# Substitutions in a nanobody against a type I restriction-modification specificity protein

The target is a type I restriction modification DNA specificity domain-containing protein from Bacilli.

Target sequence: MSNNLYRLSDICSPKQWKTISMNQLTDEGYPVYGANGIIGYYSEYTHTEETILITCRGATCGEINICQPYSYVTGNAMALDSLDKEKVDLKYLYYYLKYRGFKDVISGSAQPQITRNNISKIKIYLPDKNRQMLISSSEE

Starting nanobody, numbered sequentially along the chain: QVQLVESGGGLVQPRGSLRLSCAASGFTFSYFPMSWYRQAPGKEREMVSTIKNGDGATNYSDSVKGRFTISRDNAKNTVYLHMNSLKPEDTAVYYCNAEGFEDGPWGQGTQVTVSS

Computed backbone of the complex, before any changes:
Amino acid sequence: MSNNLYRLSDICSPKQWKTISMNQLTDEGYPVYGANGIIGYYSEYTHTEETILITCRGATCGEINICQPYSYVTGNAMALDSLDKEKVDLKYLYYYLKYRGFKDVISGSAQPQITRNNISKIKIYLPDKNRQMLISSSEE
Amino acid sequence: QVQLVESGGGLVQPRGSLRLSCAASGFTFSYFPMSWYRQAPGKEREMVSTIKNGDGATNYSDSVKGRFTISRDNAKNTVYLHMNSLKPEDTAVYYCNAEGFEDGPWGQGTQVTVSS
């Protein structure tokens, strides 16, 4: 099991998308993902496929979700864009990160946050894809 | 249109109790984690407690854990903070907040004063 450790930035591109204000949310359109799941709807989307989201601001900092295809991810969530699907299974990474937690990369006592730079450096254990899928199936 | 209105503050003796309420309007309340923050004079606003949407899981700062209880009523679009065993250091303006946005929304807050 030696050298199966990767930096998060080796397998995806963490990104915060443009923040939209609460008064821009509507009852129709594409789902908007925020501090903990869907928070409303909007006329645009940022993502066409399922993407892991890590809440990066506020009291729910460090919560992890997966958005639906055709969703808007607001800037309170760090999207793990451009996932290297040859190396990592989405559900494996989701459960891995959920168990790992993010306390070591959360900063700010009054206004908790996770920065792109700090989350990019965390280490991820990636066994081969078959083992990843076996592990993610047992977690579901 | 988004509005948060805090109430229930007041002057209370040490070891007393208060119940704060926050009425929300202009957004789909049940979609949002709700939090209480407080701000003492000359200090930055600090997190006190959070209750998640969905499963309703709660979290508390160390300074209030065991003394304060957050709850929500999605049918009434209201979040509550039950404060027990109050101390002078709990004196502050208390604000509720819907999590998920960089700058709010914020209301006017409700003053809690614990006499020494």
């Amino acid at each position: 099991m030696s050298n199966n450790l990767y930096r998060l930035s080796d397998i995806c591109s963490p990104k915060q998308w443009k923040t939209i204000s609460m008064n821009q949310l509507t009852d129709e359109g594409y789902p908007v993902y925020g501090a903990n799941g869907i928070i409303g709807y909007y006329s645009e989307y940022t993502h066409t496929e399922e993407t892991i989201l890590i809440t990066c601001r506020g009291a729910t900092c460090g919560e992890i979700n997966i958005c639906q295809p055709y969703s808007y991810v607001t800037g309170n969530a760090m999207a793990l864009d451009s996932l290297d699907k040859e190396k990592v299974d989405l559900k494996y990474l989701y459960y891995y990160l959920k168990y790992r937690g993010f306390k070591d990369v959360i900063s700010g006592s009054a206004q908790p946050q996770i920065t792109r730079n700090n989350i990019s450096k965390i280490k991820i254990y990636l066994p081969d894809k078959n083992r990843q899928m076996l592990i993610s199936s047992s977690e579901e | 249109q988004v509005q948060l209105v805090e109430s229930g503050g007041g002057l209370v003796q040490p070891r007393g109790s208060l119940r704060l309420s926050c009425a929300a309007s202009g957004f789909t309340f049940s979609y949002f984690p709700m939090s209480w923050y407080r701000q003492a004079p000359g200090k930055e606003r600090e997190m006190v407690s959070t209750i998640k949407n969905g499963d309703g899981a709660t979290n508390y700062s160390d300074s209030v854990k065991g003394r304060f209880t957050i709850s929500r009523d999605n049918a009434k679009n209201t979040v509550y903070l039950h404060m027990n065993s109050l101390k002078p250091e709990d004196t502050a303006v208390y604000y509720c907040n819907a999590e998920g946005f960089e700058d709010g929304p914020w209301g006017q807050g409700t003053q809690v004063t614990v006499s020494s």

Every structure and binding outcome here is a computed prediction, and none is a measurement.

Design 1. The glycine 100 to leucine variant, changed in the binder's CDR3, is predicted to lose affinity relative to the starting nanobody. Leucine adds hydrophobic bulk and restricts a flexible backbone. Neither version settles reliably on the target, so no contact explains the loss, and the substitution is dropped.

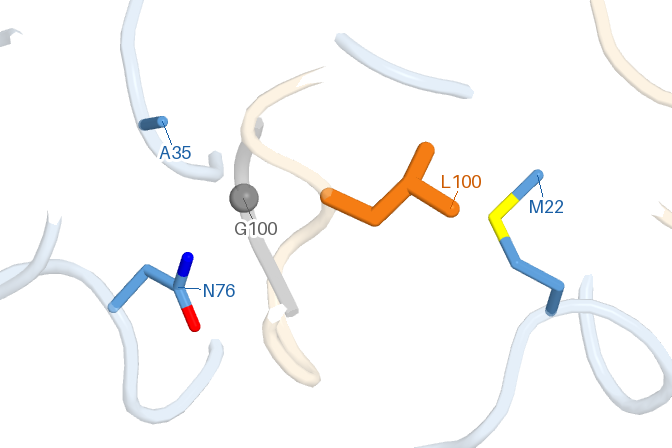
Glycine 100 to leucine with target Met22, Ala35 and Asn76; close-ups show the old side chain in gray, the new one in orange and target residues in blue. Dashes in these pictures mark polar contacts in a single prediction; the text counts only contacts that most of the models share.

Design 2. With lysine 52 to asparagine in CDR2, the binder is predicted to bind about as tightly as the start. A long, positive side chain becomes short and neutral, but the placement on the target remains uncertain. Lys52 stays.

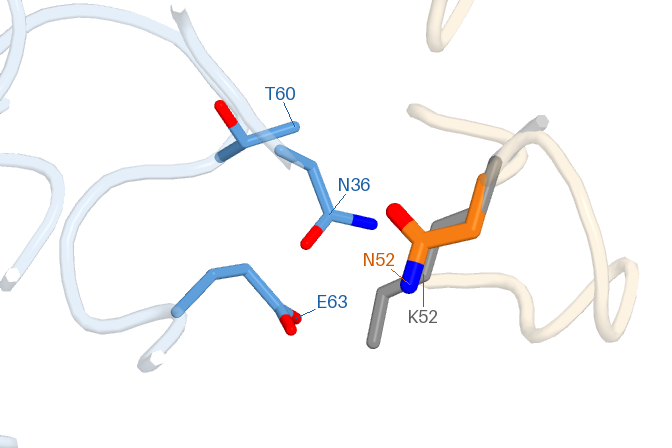
Lysine 52 to asparagine, with target Asn36, Thr60 and Glu63.

Design 3. Threonine 28 becomes histidine in CDR1, and the modelled binder engages the target much as before. The larger polar side chain brings no dependable binding arrangement, so the start remains the best design so far.

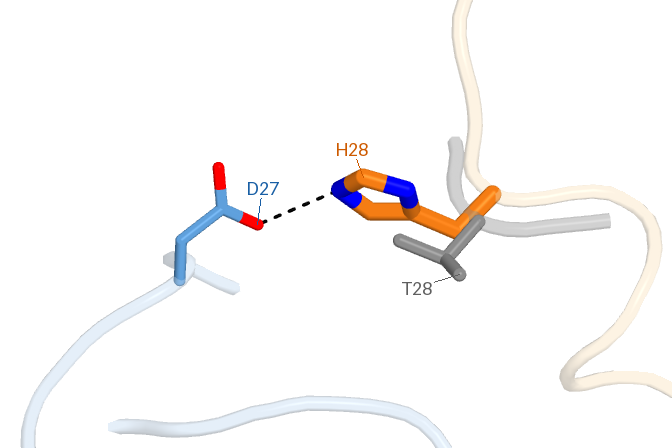
Threonine 28 to histidine, with target Asp27.

Design 4. Introducing asparagine 53 to leucine in CDR2 gives a decline in predicted binding. The side chain keeps a similar size but can no longer form hydrogen bonds. With both complexes uncertain, the decline cannot be traced to a contact. Asn53 is retained.

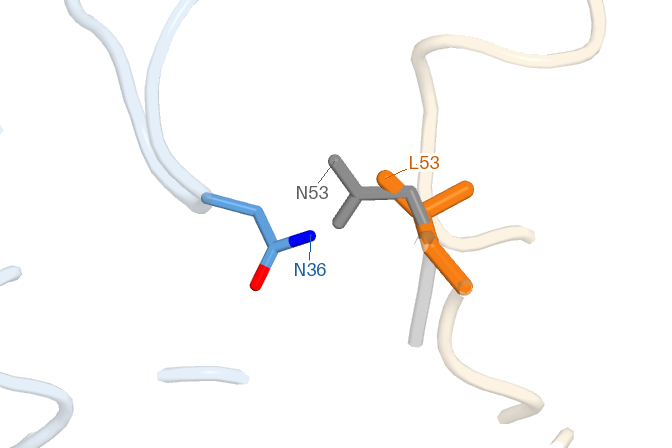
Asparagine 53 to leucine, with target Asn36.

Design 5. The phenylalanine 101 to threonine variant, in CDR3, is expected to gain affinity. The binder now takes up a well-defined position, with Thr101 hydrogen bonding to the backbone of target Ile20 and Met22 and resting against Ile20, Ser21, Ile39 and Thr74. A small side chain with a hydroxyl probably suits this exposed backbone better than a bulky ring does. This becomes the best design so far.

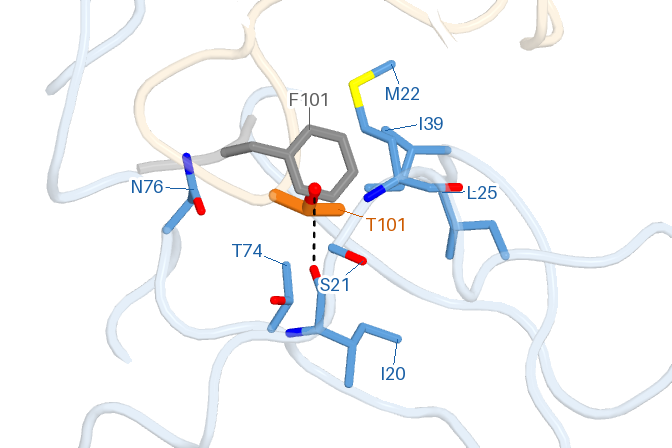
Phenylalanine 101 to threonine, with target Ile20, Ser21, Met22, Ile39 and Thr74.

Design 6. With glycine 100 to arginine, the binder is predicted to bind far less tightly than the best design so far. The backbone of Gly100 hydrogen bonds to target Asn76, whereas the arginine variant has no reliable placement at all. A long, charged side chain may be hard to accommodate so close to the target surface. Gly100 stays.

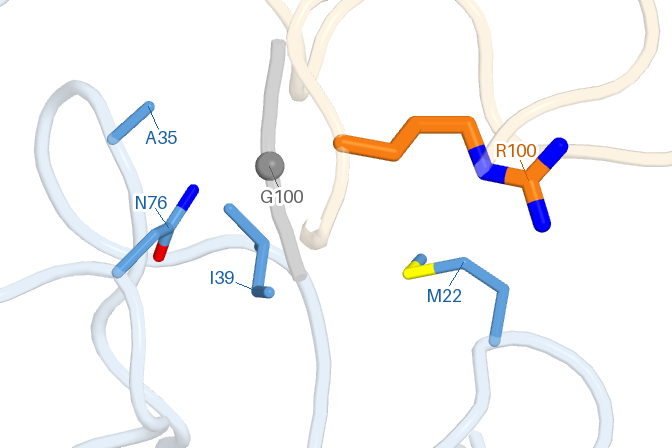
Glycine 100 to arginine, with target Met22, Ala35, Ile39 and Asn76.

Design 7. Phenylalanine 32 becomes arginine in CDR1, and the binder is predicted to engage the target less readily. Phe32 lies against target Met22 and Ile39, and without it the modelled complex becomes uncertain. That hydrophobic patch offers no partner for a charge, which likely explains why the ring is favored. Phe32 is kept.

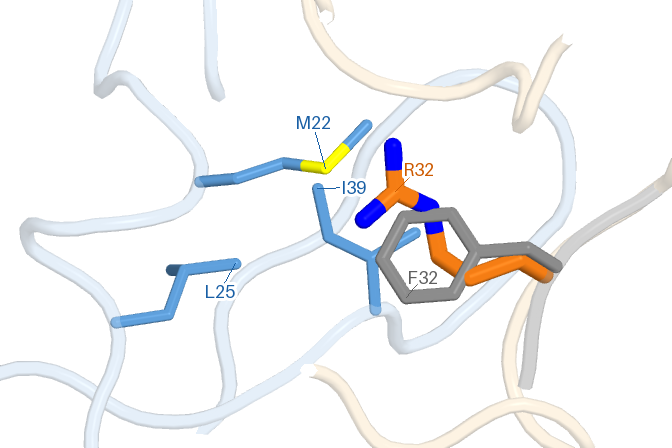
Phenylalanine 32 to arginine, with target Met22, Leu25 and Ile39.

Design 8. Introducing tyrosine 31 to arginine in CDR1 improves predicted binding. Tyr31 touches target Ile39 and Gly40, while Arg31 keeps the Ile39 contact and forms a salt bridge with target Asp27. Arginine seems suited to this spot because its hydrocarbon stem can lie on a nonpolar residue while its tip reaches an acid. Although binder Thr101 loses touch with target Ser21, Arg31 joins Thr101 in the best design so far.

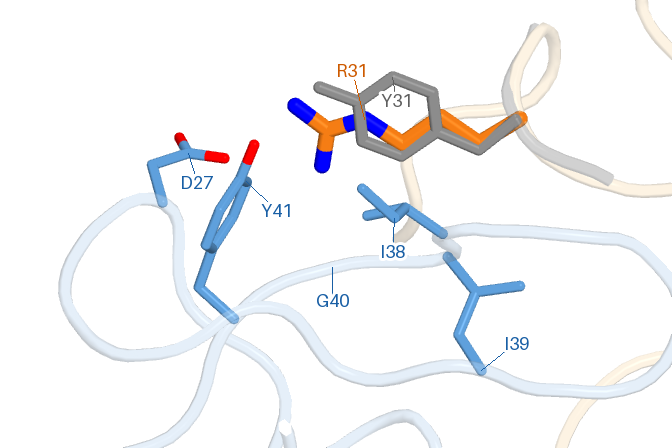
Tyrosine 31 to arginine, with target Asp27, Ile39 and Gly40.

Design 9. The threonine 101 to leucine variant is expected to lose affinity. Leu101 touches target Met22 but gives up the hydrogen bonds to the Ile20 and Met22 backbone, along with the contacts to Ile39 and Thr74. A new salt bridge from binder Glu102 to target Arg57 does not compensate. Both leucine and phenylalanine trail threonine here, suggesting that small size and a hydroxyl matter more than hydrophobic bulk. Thr101 stays.

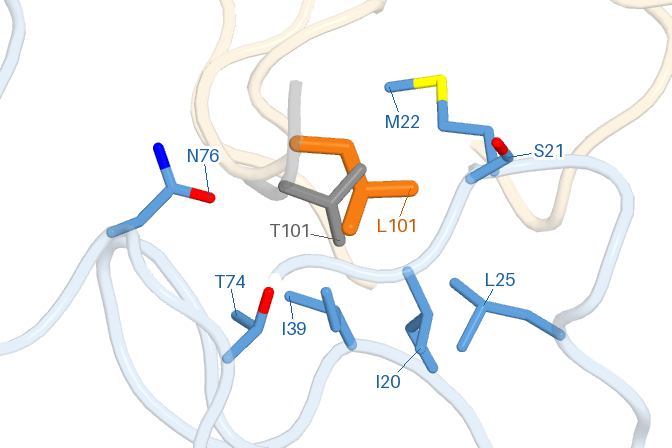
Threonine 101 to leucine, with target Ile20, Met22, Ile39 and Thr74.

Design 10. With arginine 31 to methionine, the modelled binder holds the target less tightly than the best design so far. Methionine preserves the contact with target Ile39 but cannot form the salt bridge to Asp27. Since tyrosine also touches Ile39 and also trails arginine, the positive charge is the likely advantage. Arg31 is retained.

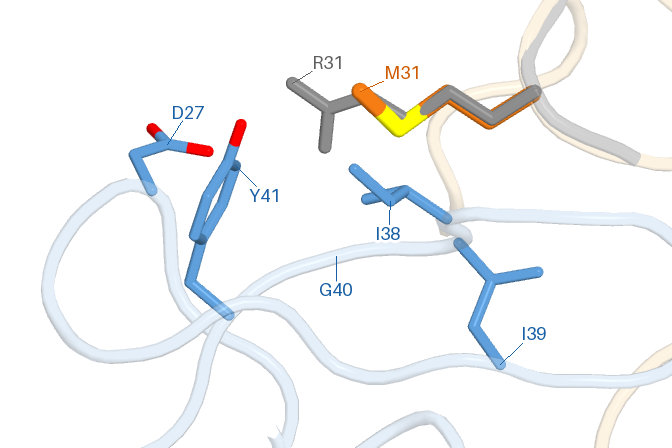
Arginine 31 to methionine, with target Asp27 and Ile39.

Design 11. Glycine 100 becomes proline, and the binder is predicted to bind less readily. In the best design so far, the Gly100 backbone hydrogen bonds to target Asn76 and to the backbone of Ala35, but Pro100 only leans on Asn76. Binder Tyr37 also loses its hydrogen bond to the target's Ala59 backbone, and binder Thr101 loses its hold on Ile20 and Ile39. Proline lacks an amide hydrogen and constrains the chain, which probably disturbs the loop's fit. It is not carried forward.

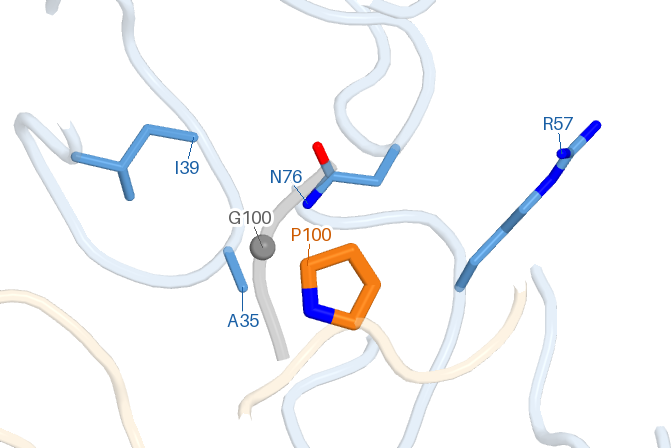
Glycine 100 to proline, with target Ala35, Ile39 and Asn76.

Design 12. Introducing glutamate 99 to leucine in CDR3 brings a steep decline in predicted binding. Glu99 sits against target Gly58 and Ala59 and hydrogen bonds to the Ala59 backbone. Leucine has no equivalent of that carboxylate, and the complex loses its defined arrangement. This suggests that Glu99 anchors the binder to the target loop, and it stays.

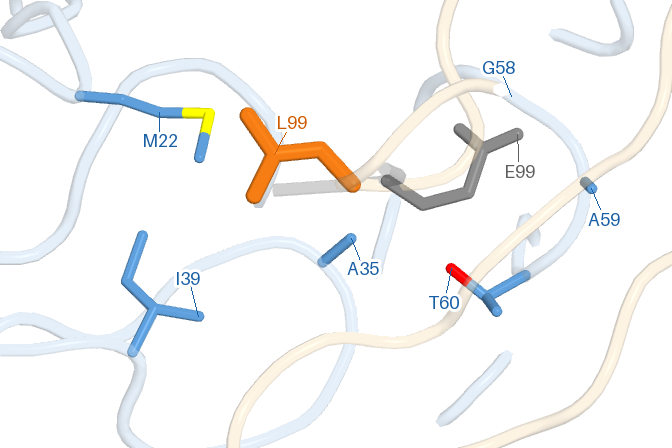
Glutamate 99 to leucine, with target Gly58, Ala59 and Thr60.

Design 13. The glycine 100 to leucine variant, now made with Arg31 and Thr101 present, is expected to gain affinity. Leu100 keeps the backbone hydrogen bond to target Asn76, gives up the one to Ala35, and lays its side chain against Met22. Binder Val2 and Phe27 leave Met22, binder Thr101 trades Ile39 for Met22, and binder Pro33 meets target Ala35. The same substitution was unfavorable in design 1, so its hydrophobic contact probably pays only once the loop is seated. Leu100 enters the best design so far.

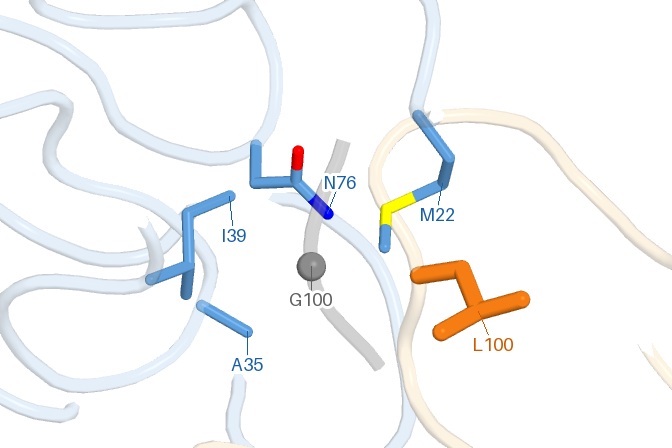
Glycine 100 to leucine, with target Met22, Ala35, Ile39 and Asn76.

Design 14. With asparagine 53 to proline, the binder is predicted to bind far less tightly. Asn53 hydrogen bonds to both the side chain and the backbone of target Asn36, whereas Pro53 makes no lasting contact. The binder appears to shift: its Arg31, Phe32 and Pro33 lose contacts with target Ile39, Met22 and Ala35, respectively, while framework residues 45 to 47 gain contacts at target Ala110 and Gln111. Leucine also fared worse here, consistent with a need for a polar side chain. Asn53 remains.

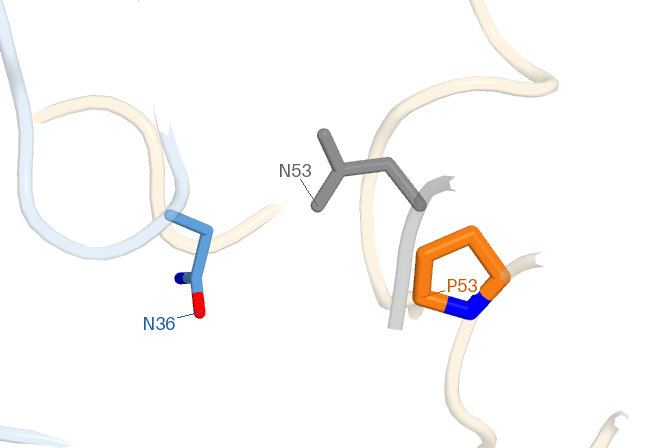
Asparagine 53 to proline, with target Asn36.

Design 15. Threonine 50 becomes tyrosine in CDR2, and the modelled binder engages the target more readily. Thr50 only grazes target Ala59 and Thr60, but Tyr50 lies against both, reaches Glu63 and hydrogen bonds to it. The ring seems to fill a gap while delivering its hydroxyl to the acid. In the binder's framework, Tyr37 gains contacts with target Ala59 and Pro112, and Glu44 hydrogen bonds to target Ser109. This is now the best design so far.

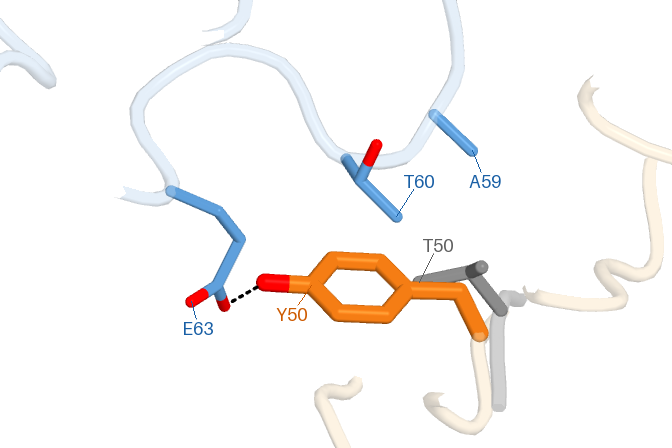
Threonine 50 to tyrosine, with target Ala59, Thr60 and Glu63.

Design 16. Introducing proline 33 to leucine in CDR1 gives a large drop in predicted binding. Pro33 nestles against target Ala35, Asn36 and Thr60, and Leu33 loses Ala35. Binder Tyr37 parts from its packing partners Ala59 and Pro112, and binder Arg45 loses a backbone hydrogen bond to target Ala110. Salt bridges gained from binder Arg31 to target Asp27 and from binder Asp103 to target Arg57 do not offset this. The compact proline probably allows a closer fit, and it is kept.

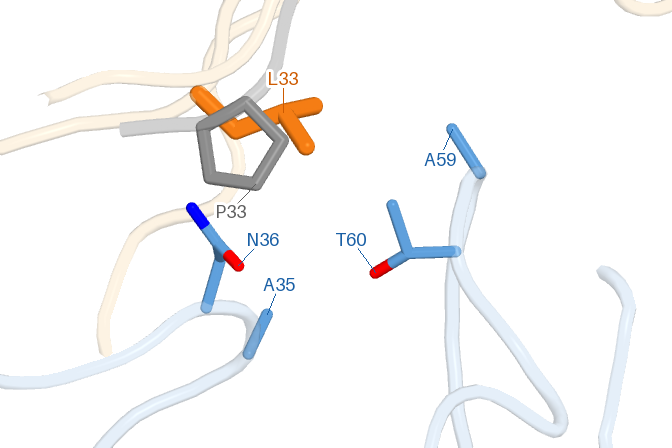
Proline 33 to leucine, with target Ala35, Asn36, Ala59 and Thr60.

Design 17. The tyrosine 50 to valine variant is expected to lose a great deal of affinity. Val50 reaches only target Ala59, leaving Thr60 and Glu63. The framework contacts that arrived with Tyr50 also disappear, though binder Val2 and Phe27 return to target Met22. Valine is about the size of threonine, and both appear too short to span this gap. Tyr50 stays.

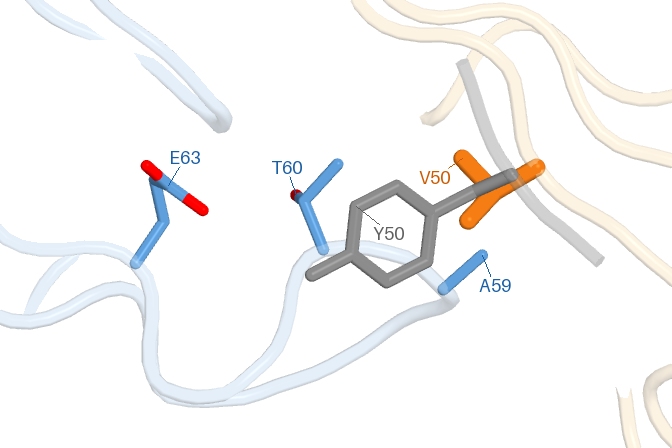
Tyrosine 50 to valine, with target Ala59, Thr60 and Glu63.

Design 18. With leucine 100 to isoleucine, the binder is predicted to bind far less tightly. Ile100 still touches target Met22, but the backbone hydrogen bond to Asn76 is gone. Binder Pro33, Tyr37 and Glu44 lose contacts with target Ala35, Pro112 and Ser109, respectively. Binder Lys52 gains a contact with target Asn36, and binder Glu102 a salt bridge to Arg57, without making up the loss. Branching next to the backbone may push the loop out of position, so Leu100 is retained.

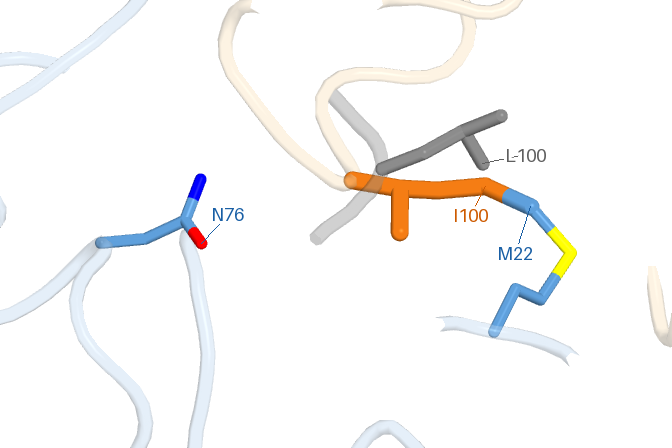
Leucine 100 to isoleucine, with target Met22 and Asn76.

The best design overall is design 15, which carries tyrosine 31 to arginine, threonine 50 to tyrosine, glycine 100 to leucine and phenylalanine 101 to threonine. It has a well-defined modelled interface and is predicted to bind far better than the start.

Final sequence: QVQLVESGGGLVQPRGSLRLSCAASGFTFSRFPMSWYRQAPGKEREMVSYIKNGDGATNYSDSVKGRFTISRDNAKNTVYLHMNSLKPEDTAVYYCNAELTEDGPWGQGTQVTVSS

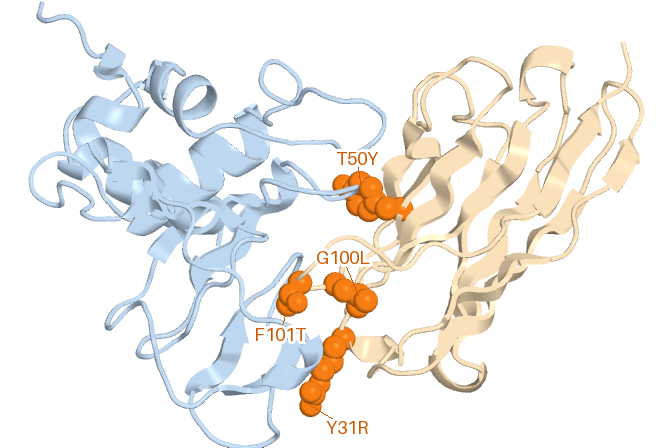
The whole final complex, with the target in pale blue, the binder in pale orange and the side chains that differ from the start as orange spheres.

The predictions favor a binder that combines hydrogen bonds to the target's exposed backbone with closely fitted nonpolar contacts. In CDR3, that means glutamate at 99 for the target's Ala59 backbone, a small hydroxyl-bearing residue at 101 for the Ile20 and Met22 backbone, and, with that threonine in place, leucine at 100 to cover Met22 while preserving the bond to Asn76.

In CDR1, they favor a hydrophobic ring at 32 against target Met22 and Ile39, and a compact proline at 33. Arginine is preferred at 31, although the final model shows only its Ile39 contact and not the Asp27 salt bridge. In CDR2, tyrosine at 50 reaches target Glu63, and asparagine at 53 pairs with target Asn36. Binder Lys52 also forms a salt bridge with Glu63, though it was varied only before the complex was well defined. Framework residues Tyr37, Glu44, Arg45, Met47 and Asp62 extend the modelled interface but were never varied.

The predictions disfavor nonpolar replacements at 53, 99 and 101, a positive charge at 32, leucine at 33, short side chains at 50, and arginine, proline or isoleucine at 100. They also give no reason to pursue a salt bridge to target Arg57 at the expense of the central fit, since every variant that gains one is predicted to bind less well.